# Side-chain swaps in a nanobody against a JAB domain protein

The target is a JAB domain-containing protein from Gammaproteobacteria, possibly a single domain of it. The site is a largely hydrophobic face of strands, bordered by loops and a helix that carry polar and charged residues.

Target sequence: QDKEREYFGAMFLTTQNQLIKFEIIHAGSLNSVDVHPRQIAKLALANNANAVILVHNHPSYSDEPSRADIAITARIKQALELISINTLDHLIVAGREVVSLAEQG

Starting nanobody (VHH): EVQLVESGGGVVQPGGSLRLSCAASGFTFSVHAMSWVRQAPGKGPEWVSRIIVDEYFIYYADSVKGRFTISRDNSKNTLYLQMNSLRPEDTALYYCARWNLLTRRLESSSQGTLVTVSS

Modelled complex:
Amino acid sequence: QDKEREYFGAMFLTTQNQLIKFEIIHAGSLNSVDVHPRQIAKLALANNANAVILVHNHPSYSDEPSRADIAITARIKQALELISINTLDHLIVAGREVVSLAEQG
Amino acid sequence: EVQLVESGGGVVQPGGSLRLSCAASGFTFSVHAMSWVRQAPGKGPEWVSRIIVDEYFIYYADSVKGRFTISRDNSKNTLYLQMNSLRPEDTALYYCARWNLLTRRLESSSQGTLVTVSS
């Protein structure tokens, strides 16, 4: 295995925050490929989700959120709010460490 | 009832290989992240590897990277750890656990399977 690839995914949750399904949305750098809120909204509705947690990894194992990470989180949160689906967090997976954007404020 | 049952441990010489299995029951295996953890005698738990979704979010401790491979077979509700190029310092009780991505904590406990690497 050459190098870890960057993946962006979503956890779809019930009203009690129980995991319904984890979906991979995109493979590749977030800077070079758009993660469209429409795609996530479609999957959330298909799974009857009430809430979503966004998850992606940094192949460098850096736990620092990028500007792209922050921007895509805001876009998705805004879009899903319109259809009454909460975006609870965005988790950055950096090796064994997982960082929460919501906890960083 | 959630059950995790490990197997495949044993005694092996340095440089050898073992494949550990973790059979899961009592929950929907395919939607849960899973980890391998090991505990050497007299030491605290050490996180070995994690797999979140199939092949996508897979991670290894630096001490085992390149030598160990985690995998899962959702059709068999089974988690695997292929351990190659084993060293005496890999001697430990190995157990699998569910990993809760939301709380970022390990869940459930199991008996584990003992791996002993000695000449």

Numbering runs sequentially along each chain and follows no antibody scheme. All structures are modeled, and every binding outcome is a prediction drawn from them, not a measurement. Each round alters the working design, the best binder so far, and is judged against it.

## The target's Gly95–Arg96 loop and acidic edge

Round 1 swaps arginine 50 to aspartate. The arginine hydrogen-bonds to the backbone of target Gly95 and Arg96 and rests against Arg96. When this swap is applied, contact with the target should weaken, so it is dropped. The variant has no reliable pose, probably because a short acidic side chain cannot replace those bonds.

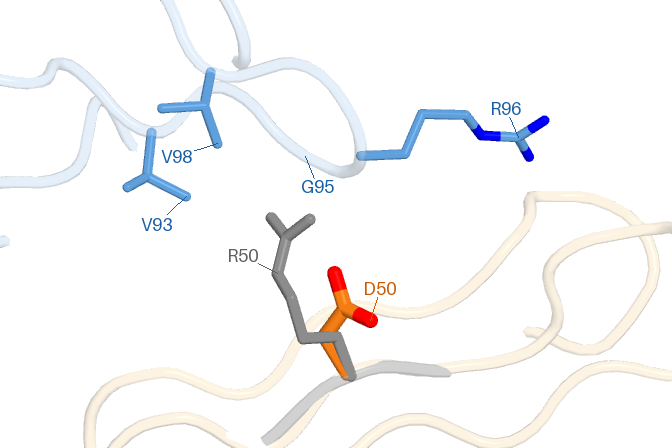
Arginine 50 to aspartate, overlaid on the earlier pose, with the old side chain gray, the new one orange, and target Val93, Gly95, Arg96 and Val98 blue. Each close-up shows one of several predicted models, with close polar atoms joined by dashes; the description keeps to bonds found in a majority of the models.

Round 2 swaps arginine 104 to lysine and glutamate 107 to aspartate. The arginine touches target Val98 and forms a salt bridge with Glu103, while the glutamate has no stable contact. For predicted binding, the pair is beneficial, and both enter the working design. The pose shifts: the lysine pairs with target Asp89 and lies against Ser100 and Glu103, while binder Thr28 and Ser30 reach target Gln18 and Leu19. These gains may outweigh some lost hydrophobic contacts, but neither swap can be credited alone.

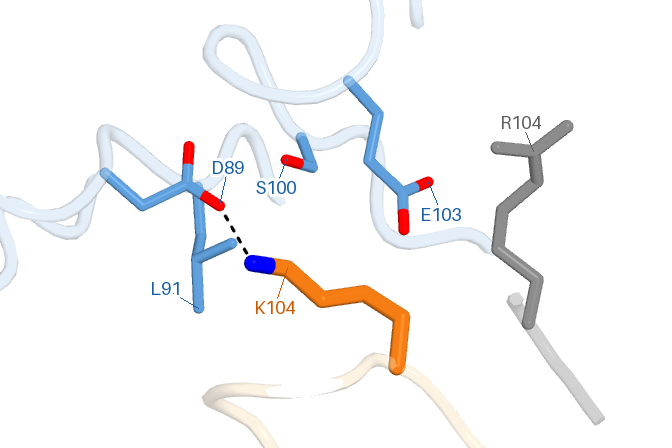
Arginine 104 to lysine in the new pose, with target Asp89, Leu91, Ser100 and Glu103.

Round 3 swaps arginine 105 to lysine, at a position with no lasting target contact. With this swap, predicted binding improves, and it is kept. The lysine makes no lasting contact either, leaving the gain unexplained.

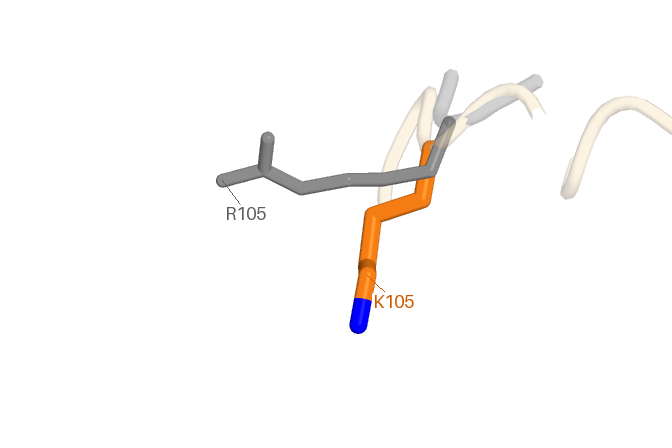
Arginine 105 to lysine, with no target residue close enough to draw.

Round 4 swaps lysine 104 to tyrosine, replacing the partner of target Asp89, Ser100 and Glu103. The model estimates that this greatly diminishes binding, so the lysine stays. The tyrosine touches target Val98 instead, and binder Ser30 loses its hydrogen bond to target Leu19. This acidic edge probably prefers a positive charge.

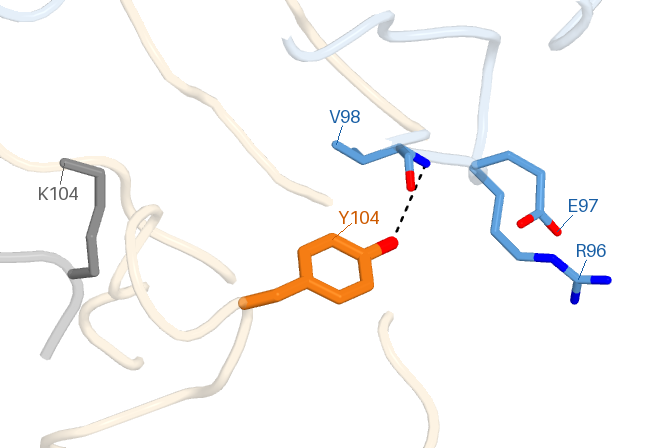
Lysine 104 to tyrosine in the new pose, with target Arg96, Glu97 and Val98.

## Around target Leu19 and Phe22

Round 5 swaps valine 31 to asparagine and leucine 106 to valine. Binder Val31 grazes target Leu13, Asn17 and Leu19, while binder Leu106 has no regular partner. With both in place, predicted binding is weaker than for the working design, and neither is kept. The asparagine meets target Leu19 and bonds to the Ile20 backbone, but binder Thr28 and Ser30 lose their contacts. This round cannot separate the two swaps.

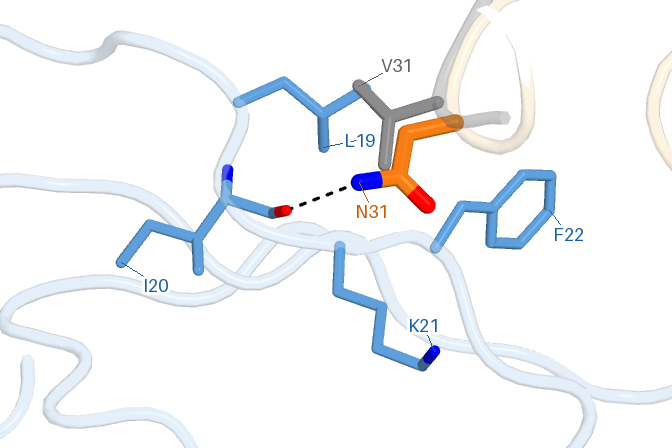
Valine 31 to asparagine in the new pose, with target Leu19, Ile20, Lys21 and Phe22.

Round 6 swaps valine 53 to tryptophan, where the valine sits against target Met11 and Phe22. Once the swap is made, binding is expected to weaken sharply, so the valine remains. No dependable pose emerges, suggesting that the large ring does not fit.

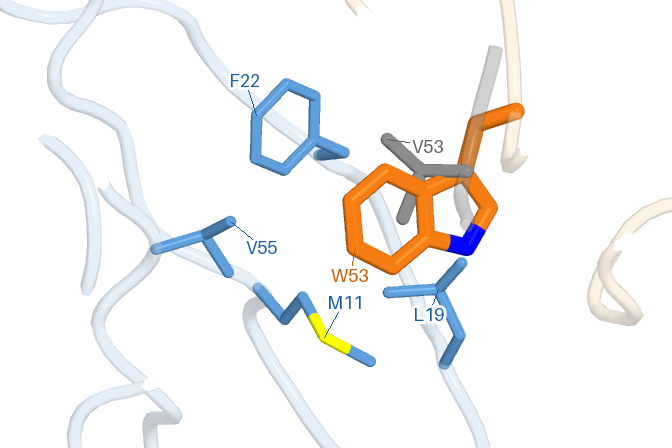
Valine 53 to tryptophan, with target Met11, Leu19, Phe22 and Val55.

Round 7 swaps leucine 106 to isoleucine, outside the stable contacts. As far as modeled binding goes, this is detrimental, and it is discarded. The isoleucine finds no partner, yet binder Thr28 and Ser30 release target Gln18 and Leu19. That indirect loss may outweigh gains at binder Val31 and Lys104.

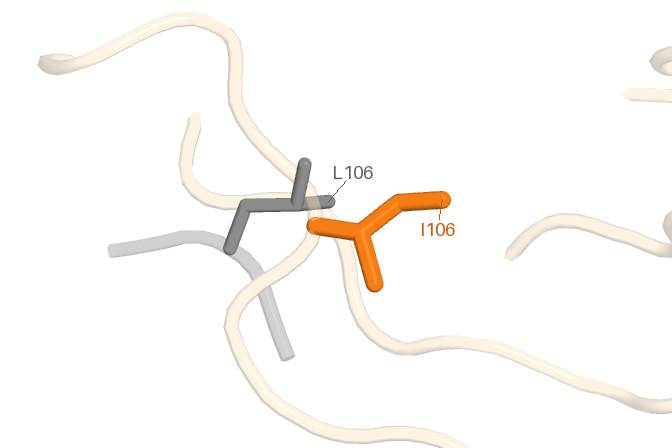
Leucine 106 to isoleucine in the new pose, with no target residue in range.

## The target's strand face and adjoining loop

Round 8 swaps arginine 50 to tyrosine. The arginine still bonds to the backbone of target Gly95 and Arg96 and now touches Val98. With tyrosine, computed binding weakens greatly, and the swap is dropped. No reliable pose is found, perhaps because a rigid ring cannot reproduce arginine's bonding geometry.

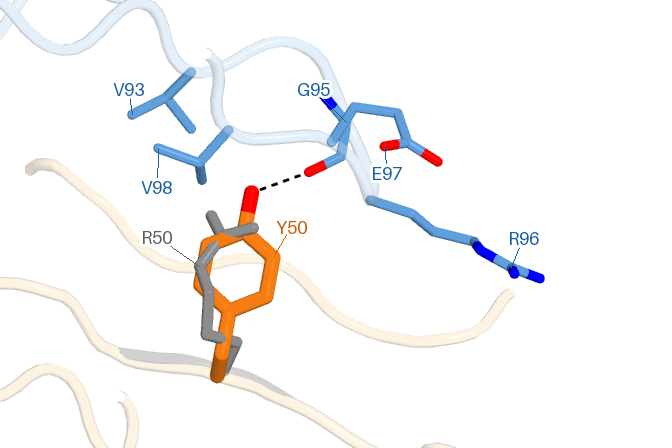
Arginine 50 to tyrosine, with target Val93 and Gly95 through Val98.

Round 9 swaps arginine 50 to histidine, at the same loop contacts. The model estimates much diminished binding, so the arginine stays. The pose is again uncertain, and histidine is probably too short to bridge to the loop backbone.

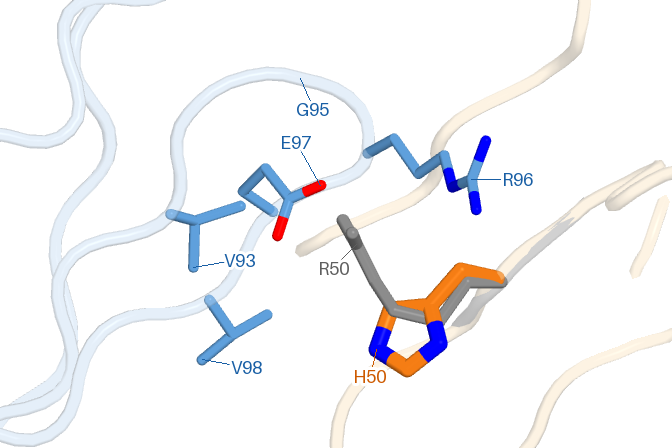
Arginine 50 to histidine on the earlier pose, with target Val93 and Gly95 through Val98.

Round 10 swaps glutamate 55 to aspartate, shortening a side chain with no persistent contact. With aspartate in place, predicted binding is stronger than for the working design, and the swap is carried forward. The aspartate also lacks a partner, but binder Tyr56 now reaches target Phe22, possibly through a small loop adjustment.

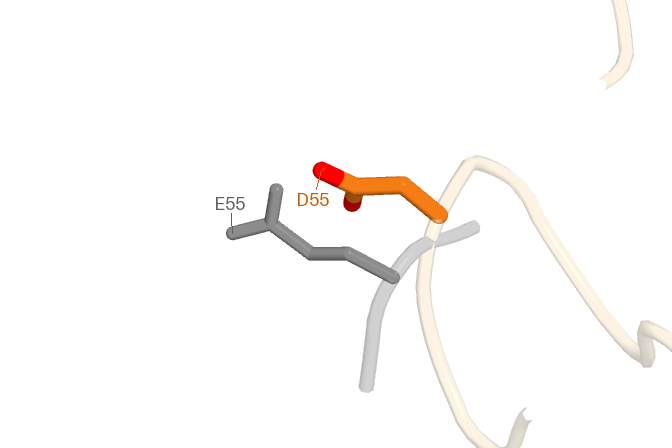
Glutamate 55 to aspartate, with no target residue near enough to show.

Round 11 swaps phenylalanine 57 to methionine. The ring lies among target Tyr7, Phe22, Val55, His56, Asn57 and Val93. When this swap is applied, modeled contact should weaken substantially, so it is rejected. Methionine misses target Phe22 and Val93, and the pose shifts. Binder Arg50 loses its bond to target Gly95 and approaches the like-charged Arg96. A flat ring seems to fill this hollow better than a flexible chain.

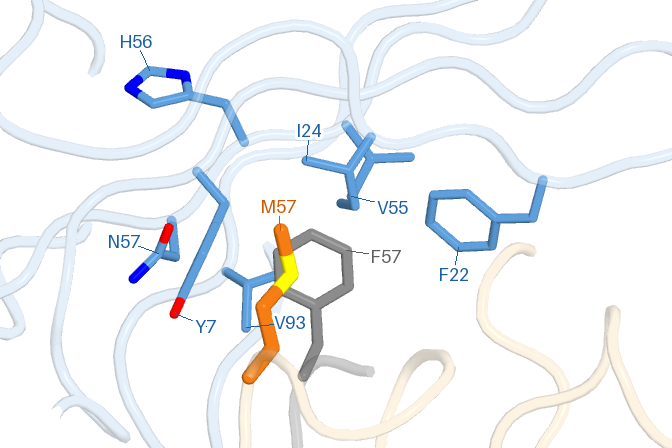
Phenylalanine 57 to methionine, with target Tyr7, Phe22, Ile24, Val55, His56, Asn57 and Val93.

Round 12 swaps leucine 106 to valine alone, where the leucine has no stable contact. For predicted binding, the swap is detrimental, and the leucine stays. The contacts are unchanged and offer no explanation, though the result suggests that this swap contributes to the loss in round 5.

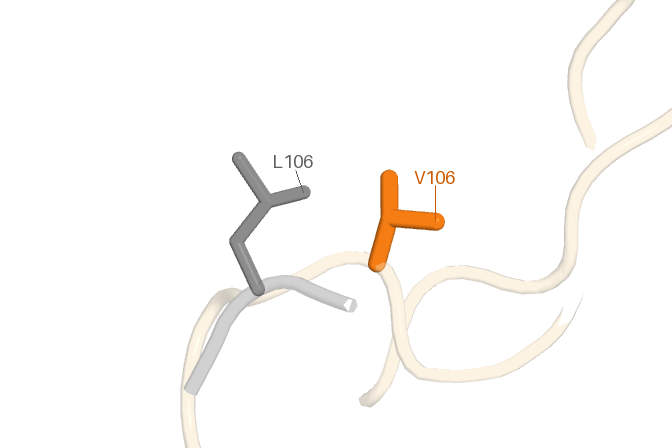
Leucine 106 to valine, with no target residue close enough to draw.

## From the target's Leu19 rim across the strands

Round 13 swaps valine 31 to serine and asparagine 100 to aspartate. The valine now rests on target Leu19, and the asparagine has no regular partner. With both swaps, predicted binding holds roughly steady, and the working design stands. The serine bonds to the target Leu19 backbone and binder Thr28 to target Gln18, while binder Ser30 loses its packing, so the changes may cancel.

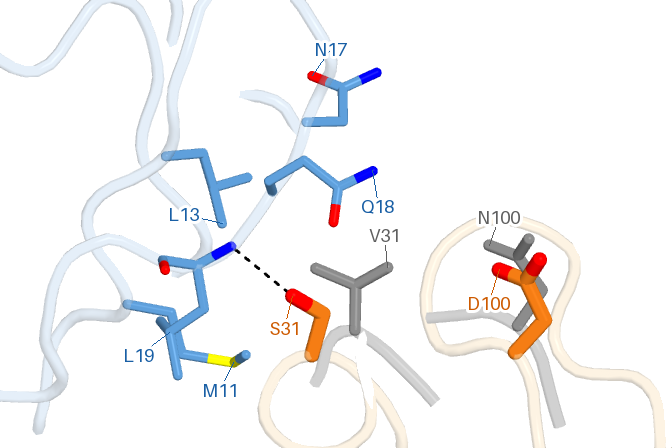
Valine 31 to serine and asparagine 100 to aspartate, with target Met11, Leu13, Asn17, Gln18 and Leu19.

Round 14 swaps aspartate 54 to tyrosine. The aspartate only brushes target Leu19 and Phe22. The model estimates that this boosts binding, and it is kept. The tyrosine lies across target Leu19, Lys21 and Phe22 and hydrogen-bonds to the Phe22 backbone. Its ring likely covers nonpolar surface that suits a small charged residue poorly.

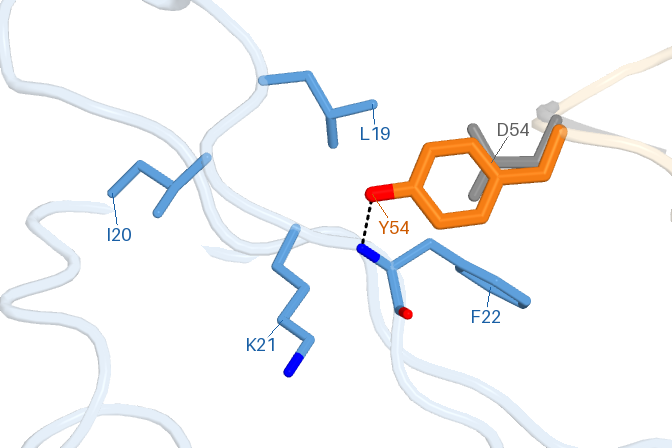
Aspartate 54 to tyrosine, with target Leu19, Ile20, Lys21 and Phe22.

Round 15 swaps arginine 50 to isoleucine and phenylalanine 57 to serine. The arginine holds the target's Gly95–Arg96 backbone, and the ring occupies the hollow by target Tyr7 and Phe22. With both in place, predicted binding is far weaker than for the working design, and neither is retained. No trustworthy pose remains. Lost hydrogen bonds and lost packing may both matter, in unknown shares.

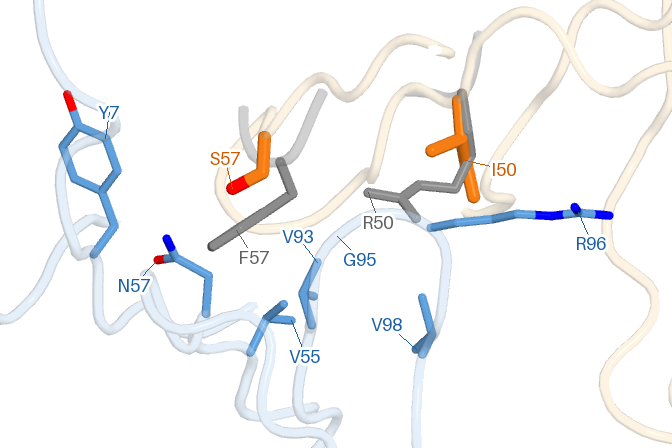
Arginine 50 to isoleucine and phenylalanine 57 to serine on the earlier pose, with target Tyr7, Val55, Asn57, Val93, Gly95, Arg96 and Val98.

Round 16 swaps tyrosine 56 to arginine, replacing a ring that touches target Tyr7, Phe22 and Ile24. After this swap, binding is expected to weaken greatly, so the tyrosine remains. Arginine keeps the aromatic partners but loses target Ile24, and binder Tyr54 parts from target Lys21. A charge probably suits this nonpolar patch poorly.

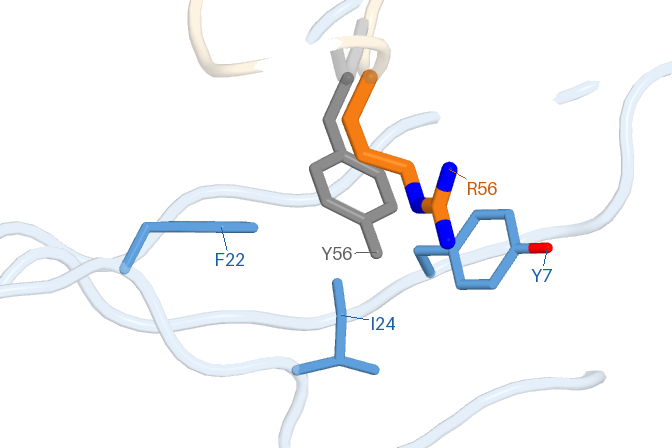
Tyrosine 56 to arginine, with target Tyr7, Phe22 and Ile24.

Round 17 swaps phenylalanine 57 to asparagine, in the hollow that includes target Tyr7, Phe22 and Val93. As far as predicted binding goes, this is strongly detrimental, and it is dropped. The model cannot place the variant reliably, plausibly because a small polar side chain leaves the hollow unfilled.

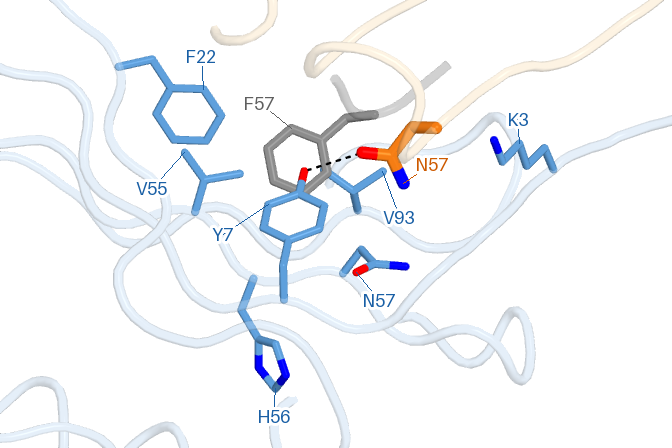
Phenylalanine 57 to asparagine, with target residues including Tyr7, Phe22, Val55, His56, Asn57 and Val93.

## The whole interface

The best design comes from round 14 and is predicted to bind far better than the start. It carries aspartate 54 to tyrosine, glutamate 55 to aspartate, arginine 104 to lysine, arginine 105 to lysine and glutamate 107 to aspartate.

Final nanobody: EVQLVESGGGVVQPGGSLRLSCAASGFTFSVHAMSWVRQAPGKGPEWVSRIIVYDYFIYYADSVKGRFTISRDNSKNTLYLQMNSLRPEDTALYYCARWNLLTKKLDSSSQGTLVTVSS

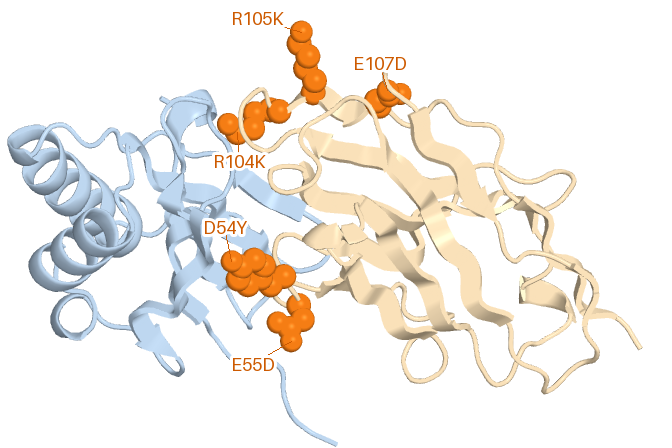
The final complex, with the target pale blue, the binder pale orange and side chains that differ from the start as orange spheres.

The predictions favor aromatic side chains at binder positions 54, 56 and 57, gathered around target Phe22, beside a compact hydrophobic residue at binder position 53. They also favor binder Arg50 for hydrogen bonds to the target's Gly95–Arg96 backbone, and a positive residue at binder position 104 for the acidic edge. Binder Trp47, Tyr59, Trp99 and Leu101 add packing but remain untested.

Away from direct contact, the predictions prefer binder Asp55, Lys105 and Leu106, so even conservative swaps there can matter. On the binder, they argue against replacing Arg50, putting a bulky ring at 53, charging 56, removing the ring at 57, trading the charge at 104 for tyrosine, or placing valine or isoleucine at 106.